Shaping a Minibinder Against PqqD

The target was coenzyme PQQ synthesis protein D (PqqD) from Leadbetterella byssophila: MKYSINPACTTANVGEEVVVLNADSGVYFSLNEVGGFLWEKIKAGPVSAEDLVNCVVEAYDTDEPTCKDDVLRILYELINENLIFEE

The starting design was a 90-residue minibinder: SNGPIVTDELEVVAELEEDEGLSDEEKLEEATLKGLDVVIKKYSPYSDGLRIEILELERLGEYRYYFHFRVTYRDHYEEVQEELRRKRRR

Predicted starting complex, target first:
């Protein structure tokens, strides 16, 4: 299972934050540091949850089980807000 | 995070530098980014992320825009305060 960006979304940087507009809903979403990191990885091409967990473990000093739960929660929120799709 | 979900509202007047080279669409876009910056600076230190809606938008002048934002977020205030206590000088 891989994730990709909803093409209806546009992205801007506001200060050091990633901000995503869902043009279908008219709502803006600011993403925290980890959310912004995941967004950039997903934007670079379709990626799996396993790939994303590995990226976060590599980039941050955290254990894999805790990191996996955080990544999956963030992915769920991005899907719920229609910012990304499951393929 | 398991903080409460909070909804708040903020009114912002965004003023642009005068630039006759900007279209009306470019002025609106720049003003919107300025308004969002105000919202993000106010709320992001206490949250994992912000859901931001524009409830009202009014052009007040060629380089002035009014925004009424609604912001929804999960409040991490207690977690942030505990982290700040741990970072106190030793």
């Amino acid at each position: 299972m891989k994730y990709s960006i909803n093409p209806a979304c546009t992205t801007a940087n506001v200060g050091e934050e990633v901000v995503v507009l869902n043009a279908d809903s008219g709502v803006y979403f600011s993403l925290n540091e980890v959310g912004g990191f995941l967004w950039e990885k997903i934007k670079a091409g379709p990626v799996s949850a396993e790939d994303l967990v590995n990226c976060v473990v590599e980039a941050y000093d955290t254990d894999e089980p805790t990191c996996k739960d955080d990544v999956l929660r963030i992915l769920y929120e991005l899907i719920n807000e229609n910012l990304i799709f499951e393929e | 995070s398991n903080g409460p979900i909070v909804t708040d509202e903020l009114e912002v007047v965004a003023e642009l530098e005068e630039d006759e080279g900007l279209s009306d669409e470019e002025k609106l876009e720049e003003a919107t980014l300025k308004g969002l910056d105000v919202v993000i600076k106010k709320y992001s230190p206490y949250s994992d992320g912000l859901r931001i809606e524009i409830l009202e938008l009014e052009r007040l002048g060629e380089y002035r825009y009014y925004f009424h934002f609604r912001v929804t977020y999960r409040d991490h205030y207690e977690e942030v305060q505990e982290e700040l206590r741990r970072k106190r000088r030793r």

The binder's second strand paired with a target strand through backbone hydrogen bonds to Tyr28 and Ser30. Its first helix rested on the target's Val14, Glu17, Tyr28 and Ser30, and its Arg51 formed a salt bridge with the target's Glu81.

All structures, and all verdicts on whether binding rose, fell or held, came from computation rather than measurement. Each candidate was made from the working design, the best so far, and compared with it. Mutated residues are always the binder's, and the partners they touch are the target's.

The first candidate combined L36I and K87Y. Leu36, in the first helix, lay against Tyr28, while Lys87, in the C-terminal tail, had no stable partner. Predicted affinity was higher, and this became the working design. Ile36 reached Val19 as well as Tyr28. Tyr87 settled among Val34, Val56, Tyr60, Thr62 and Cys67 and hydrogen-bonded to Asp70. A ring with a polar tip plausibly suited this largely nonpolar pocket with an acidic rim, though neither mutation was tested alone.

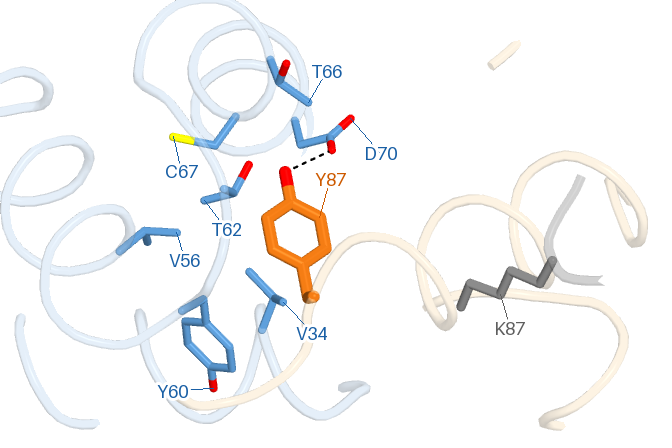
K87Y near the target's Val34, Tyr60 and Asp70, with the old binder laid onto the new pose, the old side chain gray, the new one orange and target residues blue. In every panel, a dashed line is a polar contact in that particular model; the description keeps to bonds found in a majority of the models.

Next came Y87V and R88Y. Tyr87 occupied that pocket, and Arg88 made a backbone hydrogen bond with Asp61. Predicted affinity was about the same, so the working design stood. Val87 touched only Thr66, but Tyr88 took over the pocket and the bond to Asp70. Apparently either position could supply the ring.

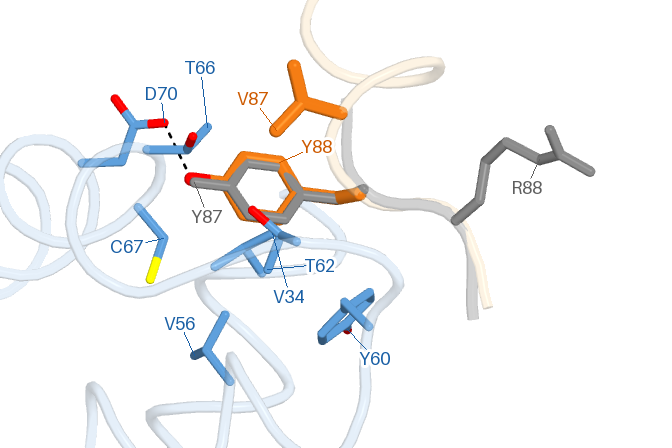
Y87V and R88Y with the target's Val34, Tyr60, Thr66 and Asp70.

The third candidate carried G49S, R64K, E83R and R86Y. Gly49 grazed Phe29 and Ser30, and Arg64 had no steady contact. In the second helix, Glu83 paired with Arg73 but sat near the like-charged Asp70, while Arg86 paired with Asp70 and touched Thr66. The set gave higher predicted affinity and was carried forward. Ser49 packed on Phe29 and hydrogen-bonded to Glu77, and Tyr86 lay on Thr62 and Thr66, hydrogen-bonding to the former. Lys64 stayed uninvolved, and Arg83 rested against Arg73 despite their like charges. The new hydroxyl groups may have helped, but the credit could not be divided.

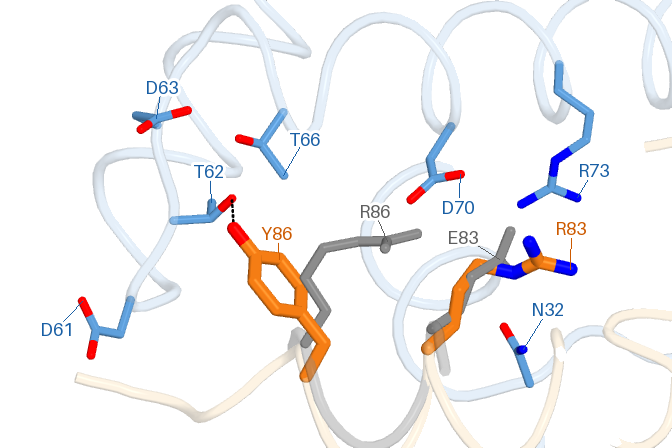
R86Y and E83R beside the target's Thr62, Thr66, Asp70 and Arg73.

S1Q and R51H followed. Ser1 had no regular partner, and Arg51 covered Val27 and Phe29 while pairing with Glu81. Predicted affinity hardly moved, and neither mutation was kept. Gln1 touched Arg73, and His51 preserved the packing and hydrogen-bonded to Glu81, suggesting that a neutral bond could replace the salt bridge.

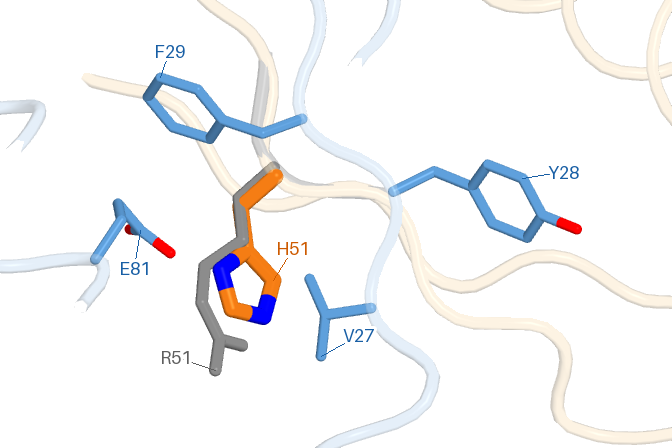
R51H with the target's Val27, Phe29 and Glu81.

Another candidate joined D37Y to R90Y. Asp37 touched Val14. Arg90 bonded to the backbone of the target's Val57 to Thr62 stretch and formed a salt bridge with Asp61. With predicted affinity essentially unchanged, the working design remained. Tyr37 contacted Val14 and Gly15. Tyr90 lay along Glu58 to Asp61 and kept a backbone bond to Ala59, so packing may have offset the lost polar contacts.

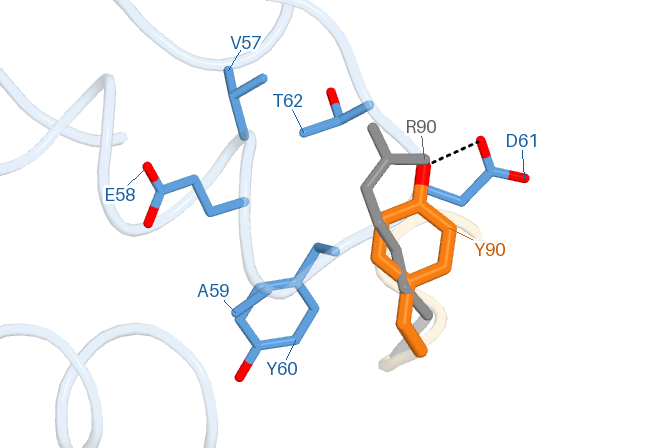
R90Y along the target's Val57 to Thr62.

D48E and S49V altered the entry to the binder's second strand. Asp48 bonded to Asn32 through backbone and side chain and paired with Arg73, while Ser49 met Phe29 and Glu77. Predicted affinity was far lower, and the pair was dropped. Glu48 retained just a hydrogen bond to Asn32, Val49 shifted onto Ser30, and the binder's Leu50 and Ile52 also lost contacts. A branched, nonpolar valine, unable to bond to Glu77, may have unsettled the strand.

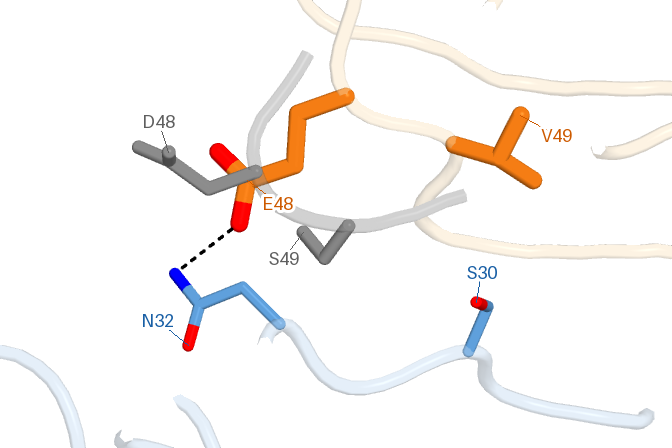
D48E and S49V near the target's Ser30 and Asn32, with the old binder laid onto the new pose.

Farther along the strand came R51Y and I52Y. Arg51 engaged Val27, Phe29 and Glu81, and Ile52 packed and paired with Tyr28. This candidate had lower predicted affinity and was set aside. Tyr51 kept the packing but missed Glu81. Tyr52 spread onto Ser30, while the binder's Thr32 lost Tyr28 and its Leu33 lost Ala12. The added bulk may have displaced the first helix.

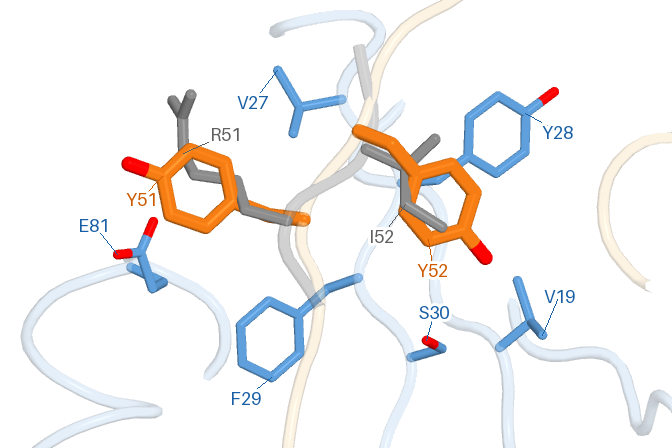
R51Y and I52Y with the target's Val27 to Ser30 and Glu81.

The next candidate paired L33I with R90W. Leu33 sat on Ala12 and Val14, and Arg90 held the stretch around Tyr60. Predicted affinity fell, leaving the working design in place. Ile33 reached only Val14, and Trp90 found no lasting contact. Since tyrosine had fitted at position 90, the trouble may have been tryptophan's size, the loss of Ala12, or both.

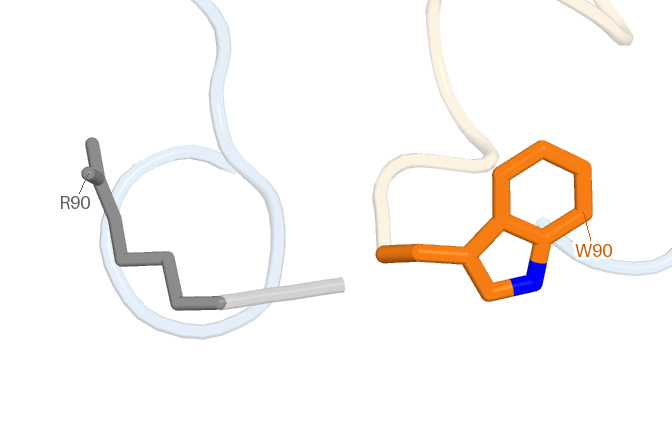
R90W, with the old binder laid onto the new pose and no target residue near enough to draw.

S49G and R86Y's reversal, Y86R, restored two starting residues. Ser49 had contacted Phe29 and Glu77, and Tyr86 had contacted Thr62 and Thr66. The result was lower predicted affinity, so serine and tyrosine stayed. Gly49 only brushed the target, and Arg86 regained Asp70 but gave up Thr62. At least one of the hydroxyl-bearing residues evidently contributed, and the recovered salt bridge did not make up the difference.

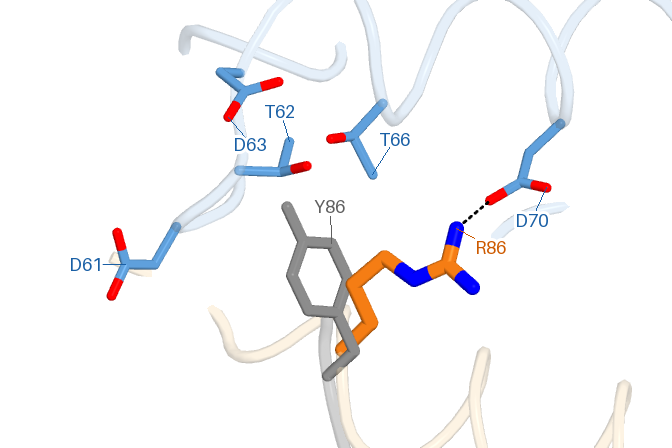
Y86R beside the target's Thr62, Thr66 and Asp70.

Then came S1A and D48N. Ser1 was unengaged, whereas Asp48 bound Asn32 and Arg73. Predicted affinity came out lower, and the candidate was discarded. Ala1 scarcely met Arg73. Asn48 preserved the bonds to Asn32 but lost the salt bridge. The missing negative charge was the likeliest cause, even though the binder's Glu79 now paired with Arg73.

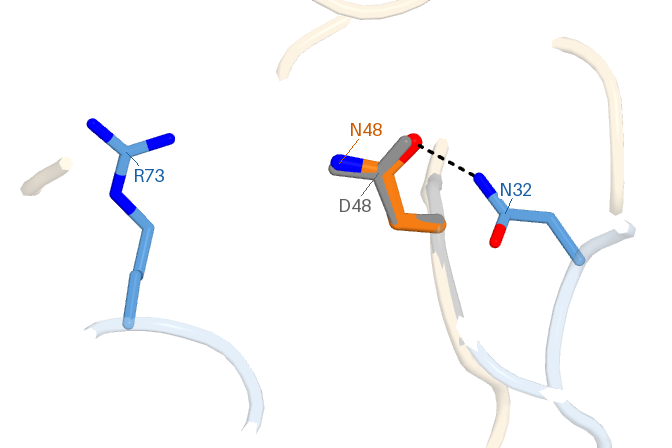
D48N with the target's Asn32 and Arg73.

I36K, L50D, Y86A and R88H were tried together. Ile36 packed on Val19 and Tyr28, Leu50 bonded through its backbone to Ser30, Tyr86 covered Thr62 and Thr66, and Arg88 bonded to Asp61's backbone. Predicted affinity was much lower, and all were rejected. The complex could not be modelled reliably, so contacts offered no explanation. Lysine on a nonpolar patch, aspartate near the target's Glu17 and removal of a ring were all plausible costs.

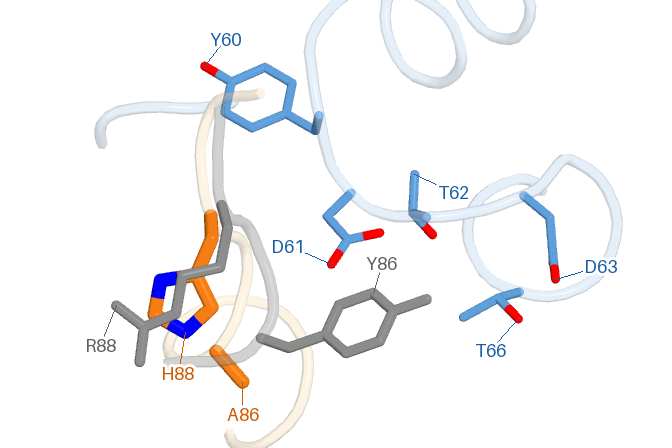
Y86A and R88H near the target's Tyr60 to Asp63 and Thr66.

Another set comprised L33H, R51P, R88K and R89E. Leu33 touched Ala12 and Val14, Arg51 touched Val27, Phe29 and Glu81, and Arg88 bonded to Asp61. Arg89 paired with Glu33, packed on Phe37 and Tyr60, and hydrogen-bonded to the latter. Predicted affinity dropped sharply, and the working design was retained. His33 kept only Val14 and Pro51 only Phe29, while Lys88 skimmed Glu33 and Glu89 disengaged. Proline probably distorted the pairing strand, and glutamate may have been repelled by the acidic surface.

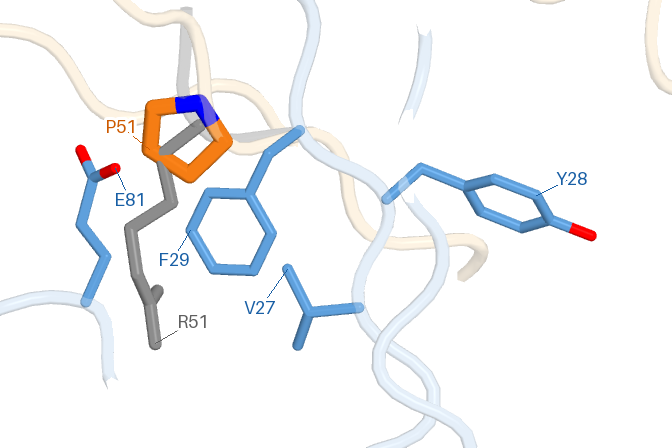
R51P with the target's Val27 to Phe29 and Glu81.

L50K and I54V returned to the strand, where Leu50 bonded to Ser30 and Ile54 lightly brushed Tyr28. Predicted affinity held level, and the mutations were not adopted. Lys50 preserved the backbone pairing and added a salt bridge with Glu17, while Val54 remained marginal. An exposed charge pair may gain little over contact with water.

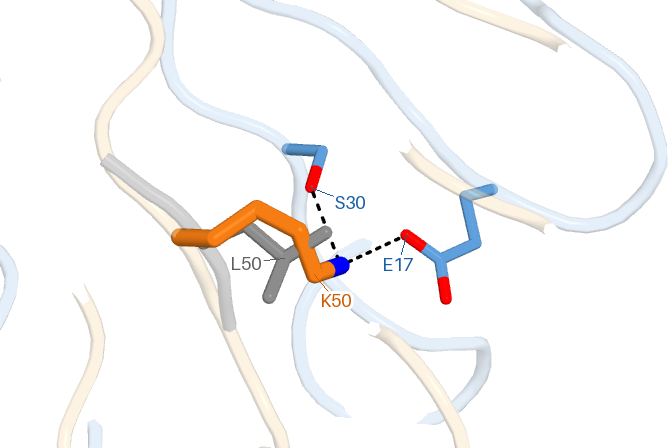
L50K with the target's Glu17 and Ser30.

L50H and I52M changed the residues whose backbones paired with Ser30 and Tyr28, respectively, with Ile52 also packing on Tyr28. Lower predicted affinity kept this candidate from advancing. Both pairings survived, His50 added a hydrogen bond to Ser30, and Met52 extended to Phe29 and Ser30. However, the binder's Glu53 lost Val27 and its Tyr86 lost Thr62. Local contacts did not explain the decline, though a small shift in pose might.

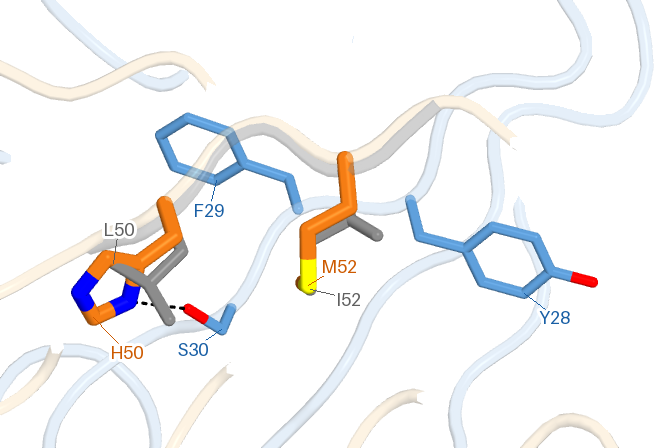
I52M and L50H beside the target's Tyr28, Phe29 and Ser30.

D48E was then combined with R89S. Asp48 held Asn32 and Arg73, and Arg89 held Glu33, Phe37 and Tyr60. Predicted affinity was comparable, so nothing was carried forward. Glu48 kept the backbone bond and the salt bridge, although it approached the like-charged Glu77. Ser89 lost contact, but the binder's Arg88 picked up Glu33, perhaps compensating. Glutamate's tolerance here pointed to Val49, or its combination with Glu48, as the source of the earlier large loss.

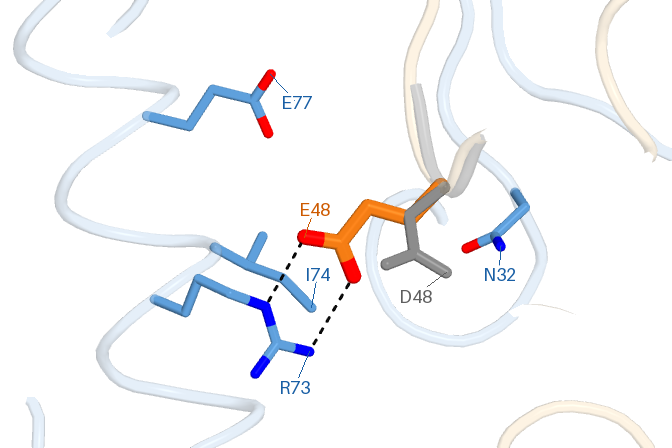
D48E with the target's Asn32, Arg73 and Glu77.

A further candidate carried D37N, S49K, E53K and R90T. Asp37 touched Val14, Ser49 met Phe29 and Glu77, Glu53 lay on Val27, and Arg90 gripped the stretch around Tyr60. There was no appreciable change in predicted affinity, and the working design stayed. Asn37 still touched Val14, and Lys53 only grazed Val27 and its neighbours. Lys49 packed on Leu31 and Glu77 and paired with Glu81. Thr90 kept bonds to the backbones of Glu58 and Ala59. Both Lys49 and Thr90 seemed to offer alternative ways of meeting the same polar surfaces.

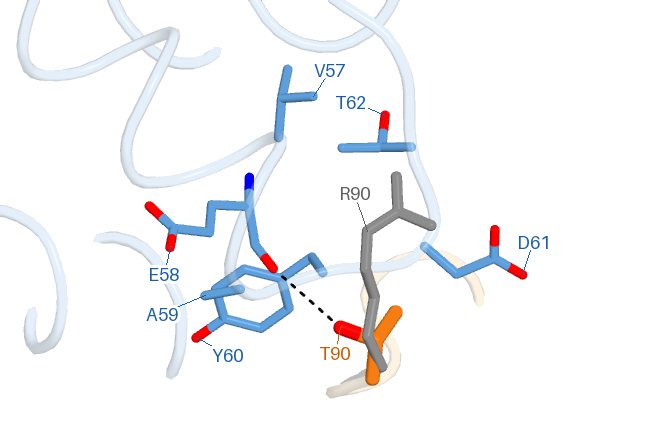
R90T along the target's Val57 to Thr62.

The best design overall was the third candidate, carrying L36I, G49S, R64K, E83R, R86Y and K87Y. Its interface was modelled with confidence, and its predicted affinity was far higher than the start's. Its sequence was: SNGPIVTDELEVVAELEEDEGLSDEEKLEEATLKGIDVVIKKYSPYSDSLRIEILELERLGEYKYYFHFRVTYRDHYEEVQERLRYYRRR

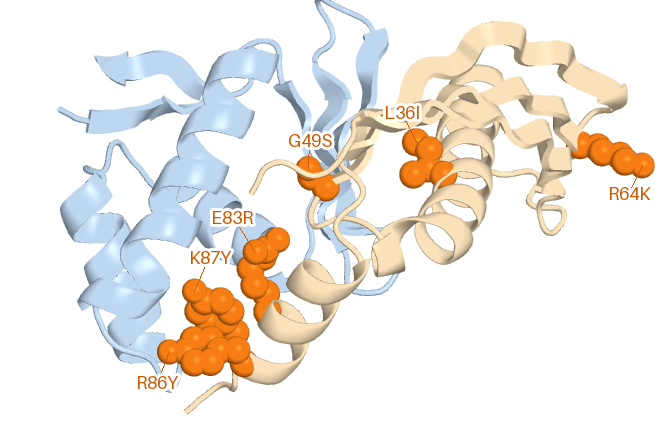
The final complex, with the target pale blue, the binder pale orange and side chains that differ from the start as orange spheres.

The predictions favored a binder that held two regions of PqqD. At the target's strands, they favored backbone pairing from binder positions 50 and 52, with Ile52, Leu33, Ile36 and Ile40 supplying nonpolar packing. Position 48 suited an acid facing Arg73. Position 49 suited serine or lysine, and position 51 arginine or histidine, all able to bond to the target's Glu77 or Glu81.

At the target's helices, they favored a tyrosine at binder position 87 or 88, filling the pocket by Val34 and Tyr60 and bonding to Asp70, with the binder's Tyr86 on Thr62. Positions 37, 89 and 90 allowed some variety.

Although the evidence came from combined mutations, the predictions argued against valine at 49, proline at 51, a neutral residue at 48, replacing Leu33 or Ile52, and tryptophan at 90. Lysine at 36 and acids at 50 or 89 were also suspect. Extra contacts alone did not ensure higher predicted affinity.